Student: The target is 4a-hydroxytetrahydrobiopterin dehydratase: MANAERVYSDEEIQQRLVGPLQHWYLEEGWLRRKYRTEGWKGTLMVVNAVGHLAEAAWHHPDLTVSYAFVTVKLKTHSAKGITDKDFALASKIESFIQWQPATEGGPLEGTPTDDQRFRYIKYDKPKDPGSD

The starting design is a 74-residue minibinder: GLPYPPLTIKKEGGYLNIIFSSEIESLEDLKDRVKDSFKDLGVKLDADEVAKLAWKEFEKDPKKDVYSYTVKVN

The two are predicted to dock like this:
Amino acid sequence: MANAERVYSDEEIQQRLVGPLQHWYLEEGWLRRKYRTEGWKGTLMVVNAVGHLAEAAWHHPDLTVSYAFVTVKLKTHSAKGITDKDFALASKIESFIQWQPATEGGPLEGTPTDDQRFRYIKYDKPKDPGSD
Amino acid sequence: GLPYPPLTIKKEGGYLNIIFSSEIESLEDLKDRVKDSFKDLGVKLDADEVAKLAWKEFEKDPKKDVYSYTVKVN
Repeated sequence: MANAERVYSDEEIQQRLVGPLQHWYLEEGWLRRKYRTEGWKGTLMVVNAVGHLAEAAWHHPDLTVSYAFVTVKLKTHSAKGITDKDFALASKIESFIQWQPATEGGPLEGTPTDDQRFRYIKYDKPKDPGSD
Repeated sequence: GLPYPPLTIKKEGGYLNIIFSSEIESLEDLKDRVKDSFKDLGVKLDADEVAKLAWKEFEKDPKKDVYSYTVKVN
């Protein structure tokens, strides 16, 4: 059975950029996410994590890499638009990069972020529901 | 090694490294992607000219999977 890749409209995309995907945005035809880091070490960790997930998914974003940020840009080139592939990979990337075990109450204590030496990702704060 | 996305542009130490895969379909596609990344980076170089120079790596050996080109920035 052949599956047609459904391309979502801008309005449909905006409705899905909520909850875990609230920091992703649509701009000039790309589903985008900028991960800010504390420097080159964190930046390379993000690049390697995204690369691994993209290869496992067989769906590859464009990356812009600077000293303290990575911009991840997703689009389904063959469909010339944003499809379920882009959302699925965006969700996996977000859950992996933003995973903060310290907030879960489990056995993993998480990065000791009170000490600047160990910070590596600048985690985003949740947006207000309904804010622009 | 580095991941193999269609395009990665890495800014490091006064240089840009443009890394692109054979999945980029044309020079015009590469130009569009380079221009977009230059906006992310705030780079003032002529994106079309840089893309043309990077594309020459593909023209030298179109059988490769991945190409790399390095250019100095201000």

How does it sit?

Tutor: Its first strand pairs with a target strand, with L7, I9 and K11 making backbone hydrogen bonds along target L63 and V65. Its first helix lies across the target's sheet, where R33, D36, K39 and D40 form salt bridges. All structures and binding effects here are computed, so experiments might show something different.

Student: Taking residues as the binder's unless we say target, what does K-to-end chemistry look like in a mutant such as P3I/I9M?

Tutor: Computed binding goes down sharply. Originally, loop residue P3 grazes target G51 and I9 pairs with the target strand, but the mutant cannot be placed reliably. Losing a beta-branched side chain, which suits strands, may matter, though neither change is isolated.

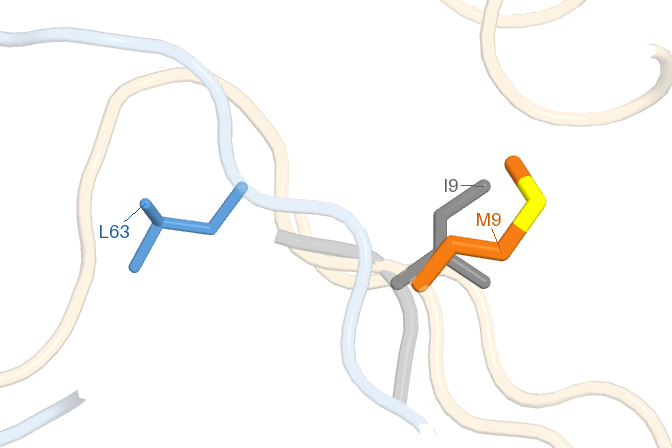
I9M beside target L63, with the old side chain gray, the new one orange and target residues blue. In every panel, a dashed line is a polar contact in that particular model; only those that persist from model to model count as bonds in the text.

Student: What about K10L/D40E?

Tutor: Predicted affinity is higher, making this the incumbent, the design that further changes build on. Like lysine, L10 rests against target W40 and V65, a hydrophobic patch that plausibly prefers leucine. On the helix, E40 gives up aspartate's salt bridge to target K73, moves its hydrogen bond from target T64 to T71, and reaches target F69. Either change could be responsible.

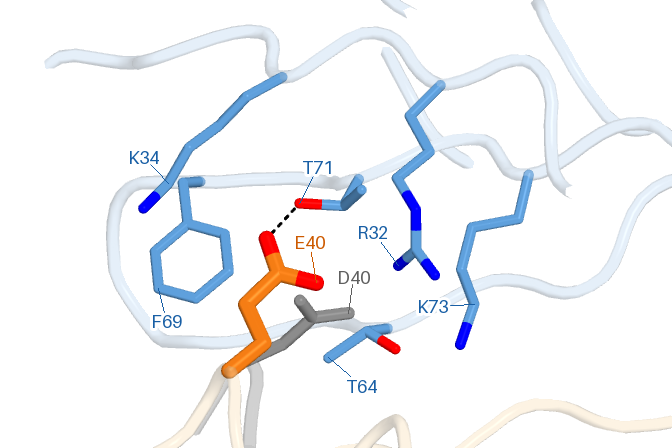
D40E among target R32, K34, T64, F69, T71 and K73.

Student: And L7I/D36N?

Tutor: That brings a large predicted loss, with no dependable pose. In the incumbent, L7 pairs with the target strand, while D36 bridges to target R32 and K73 despite the nearby negative charge of target E28. Neutral asparagine would forfeit those salt bridges.

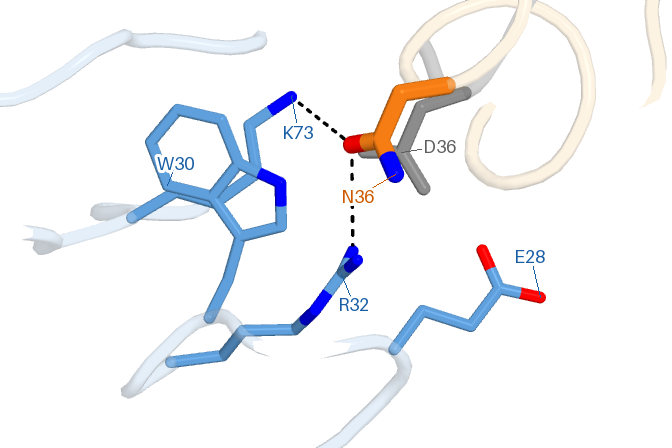
D36N with target E28, W30, R32 and K73.

Student: How does P6G/L7I fare?

Tutor: It is expected to be a stronger binder and becomes the incumbent. P6 leans on target H60, whereas G6 only brushes target H60, P61 and D62. I7 keeps the backbone bonds and packs against target D62, while E40 gains a salt bridge to target K34. Glycine may let the loop relax beside the strand. Since L7I is tolerated here, D36N looks the likelier cause of the previous loss.

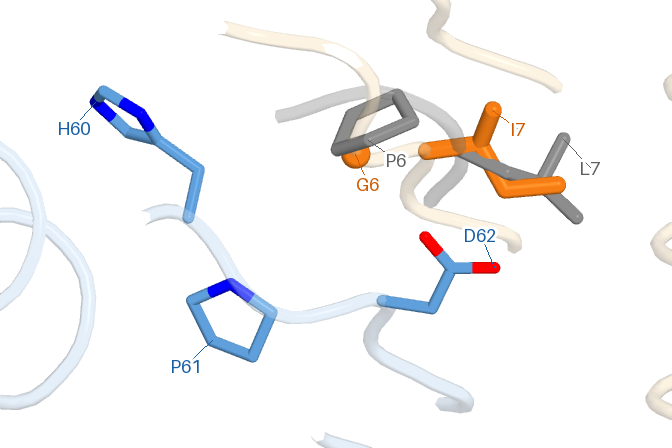
P6G/L7I beside target H60, P61 and D62.

Student: What happens with I9Q/E40A?

Tutor: Predicted affinity is far lower, and the binder's placement becomes uncertain. Alanine cannot reproduce E40's bonds to target K34 and T71, and glutamine puts a polar side chain midway along the pairing strand. Both could contribute.

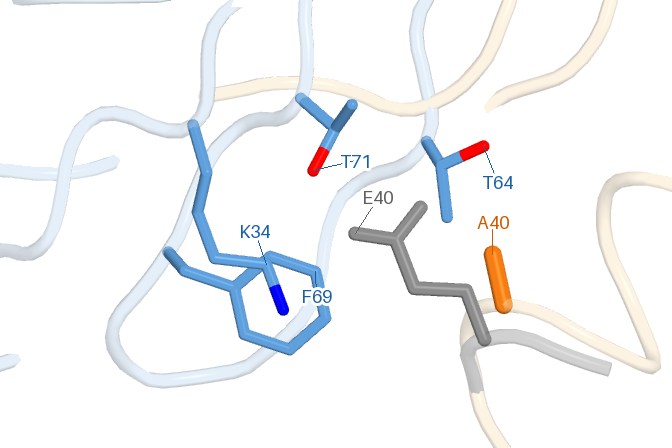
E40A laid onto the earlier design's pose, with target K34, T64, F69 and T71.

Student: And P3W/L41Y?

Tutor: The predicted effect is strongly negative. The incumbent's P3 contacts target W58, and L41 sits against target T64 and S66. Bulky aromatics may not fit, but without a trustworthy pose that remains a guess.

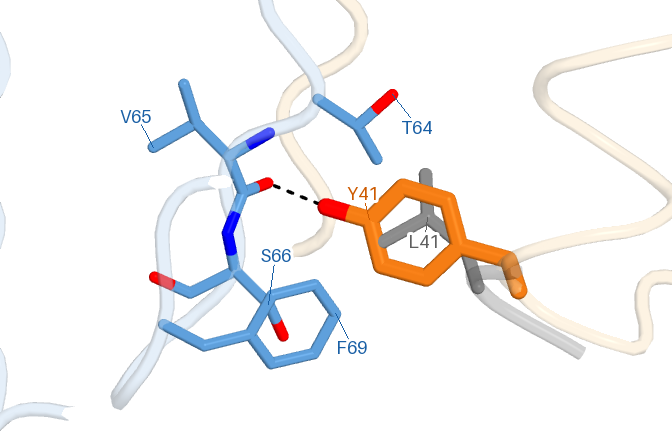
L41Y near target T64, V65, S66 and F69.

Student: What does Y4N/S37N do?

Tutor: Computed binding goes down. Y4 hardly meets target H60, whereas N4 hydrogen-bonds to the backbone of target H60, K75 and H77. However, N37 keeps serine's bond to target T64 while losing the one to target K73, and E40 and L41 lose some packing. Disturbing the helix may outweigh the new loop bonds.

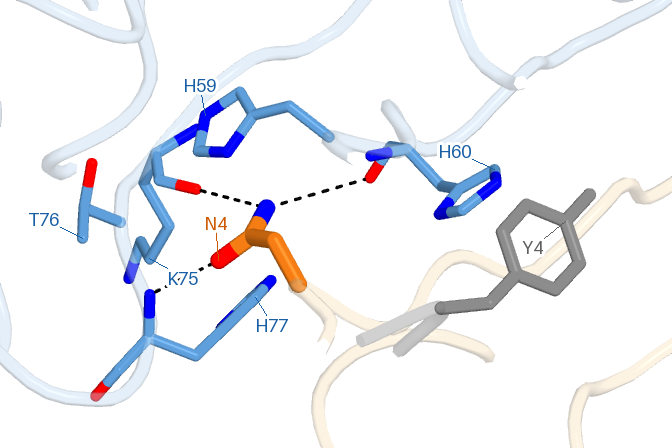
Y4N, with the old binder laid onto the new pose, near target H59, H60, K75, T76 and H77.

Student: How about R33N/E40D?

Tutor: This mutant is expected to be a weaker binder. R33's salt bridge to target D62 becomes a neutral hydrogen bond. D40 still bonds to target K34 and T71, but S37 loses its bond to target K73. The missing charge is a plausible cause, though the shorter acid may contribute.

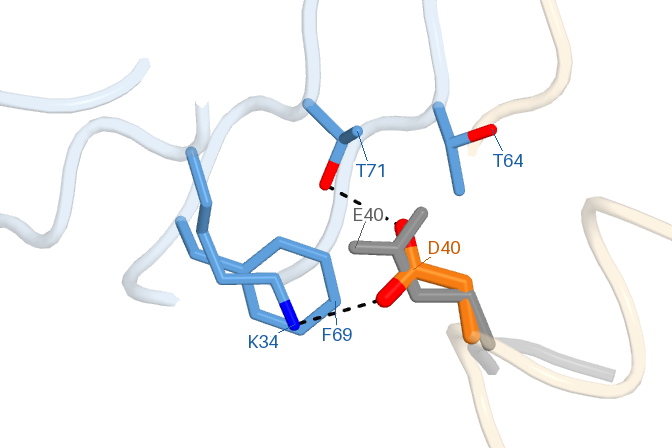
E40D with target K34, T64, F69 and T71.

Student: And L16I/G42E?

Tutor: It gives a predicted gain, and both changes carry forward. Position 16 is on the second strand and position 42 is in a loop. Neither has a lasting target contact before or after, so contacts do not explain the result.

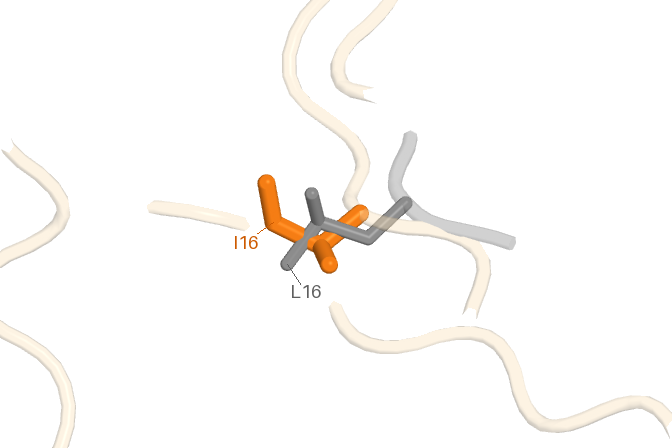
L16I, with no target residue close enough to draw.

Student: What comes of I7L/L53M?

Tutor: Predicted affinity is about the same, so the incumbent stays. Leucine keeps isoleucine's backbone bonds to target D62 and L63. Position 53, on the second helix, stays off the interface.

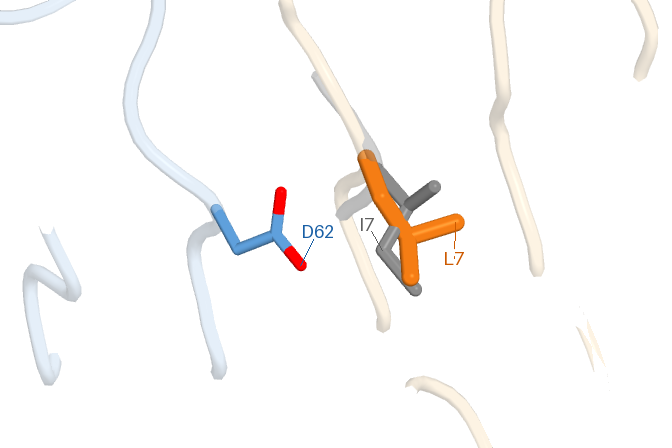
I7L beside target D62.

Student: And L2F/I7L?

Tutor: Computed binding holds roughly level. The strand pairing persists, and loop position 2 does not settle on the target with either side chain. R33 adds a hydrogen bond to target H77, without evident benefit.

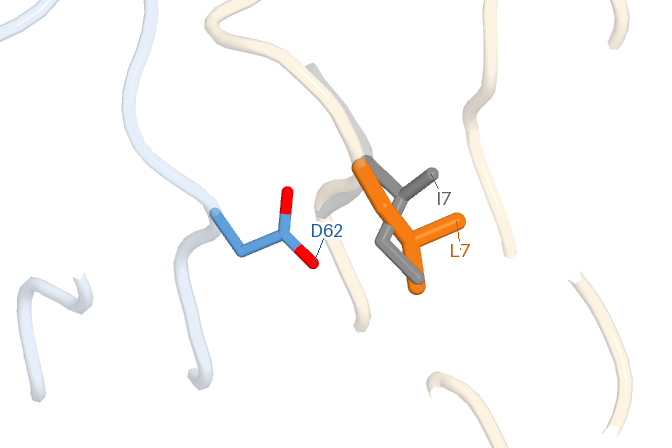
I7L and target D62.

Student: What about I7L/K63D?

Tutor: The predicted effect is about neutral. Position 7 keeps its backbone bonds and P3 picks up contact with target W58. The charge reversal falls in a loop that does not engage the target.

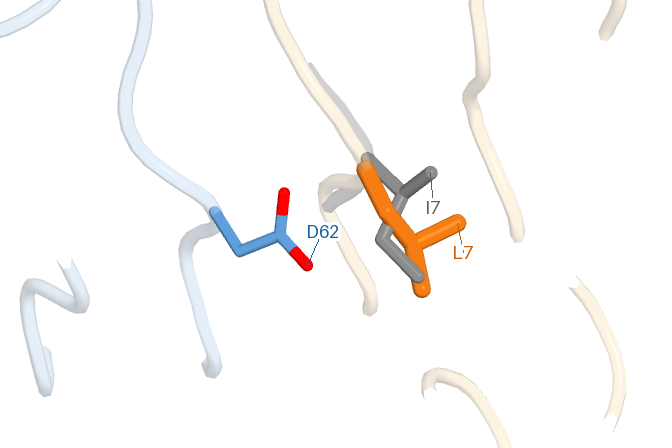
Target D62 alongside I7L.

Student: How does E12K/R33L do?

Tutor: Predicted affinity is lower. Strand position 12 lies against target W40 with either charge. L33 finds target W30 but gives up the salt bridge to target D62. Both mutants that replace R33 fall behind, suggesting its charge matters, although each carries a second change.

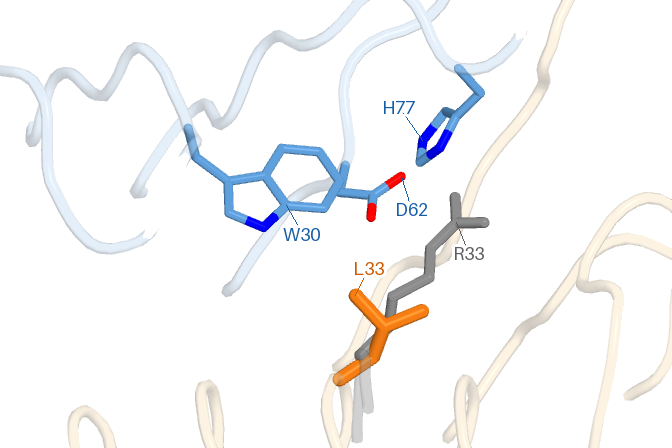
R33L with target W30, D62 and H77.

Student: And E23G/L53M?

Tutor: There is no clear predicted gain or loss. Neither loop position 23 nor helix position 53 holds a target contact in either form, and Y4's new packing against target W58 brings no apparent advantage.

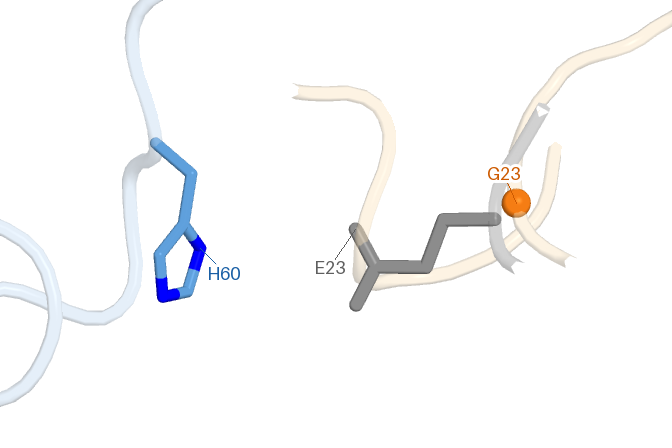
E23G with target H60.

Student: What does I7L/E23G give?

Tutor: Computed binding is essentially unchanged. Position 23 remains disengaged, and position 7 still bonds to target D62 and L63 through its backbone, which probably explains why either side chain serves.

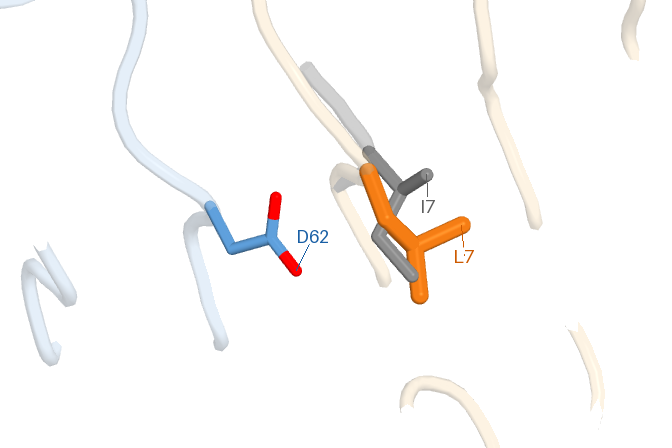
I7L next to target D62.

Student: And F58Y/K63D?

Tutor: Predicted affinity stays about where it is. Position 58 on the second helix and loop position 63 make no persistent target contact, before or after.

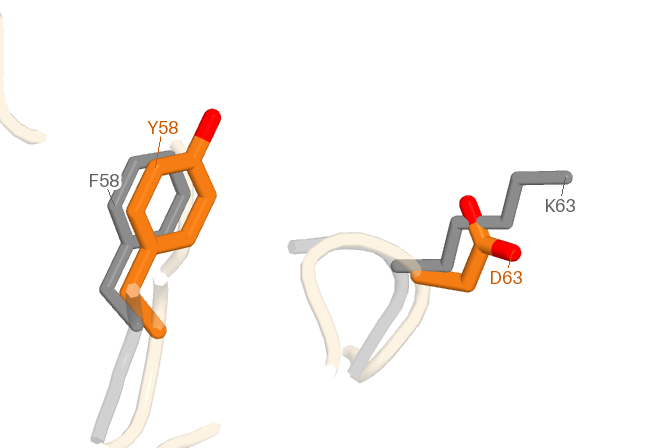
F58Y/K63D, with no target residue near enough to draw.

Student: Which design comes out best overall?

Tutor: The incumbent carrying P6G/L7I/K10L/L16I/D40E/G42E, which has a confidently modelled interface and is expected to be a much stronger binder than the start: GLPYPGITILKEGGYINIIFSSEIESLEDLKDRVKDSFKELEVKLDADEVAKLAWKEFEKDPKKDVYSYTVKVN

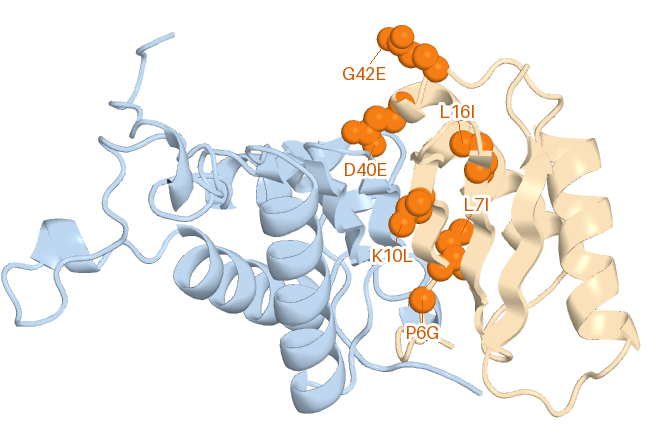
The final complex, with the target pale blue, the binder pale orange and side chains that differ from the start as orange spheres.

Student: So what does this target want from a binder?

Tutor: The predictions favor a strand that pairs with target L63 and V65, with isoleucine or leucine at 7, isoleucine at 9, and leucine at 10 against target W40, preceded by glycine at 6. On the helix, they favor complementary charges: R33 for target D62, D36 for target R32 and K73, K39 for target E28, and E40 for target K34. Small, polar S37 bonds to target T64 and K73, and L41 covers target T64 and S66.

They argue against neutralizing positions 33, 36 or 40, replacing I9, or enlarging 3, 37 or 41. Because the changes come in pairs, these individual preferences remain inferences.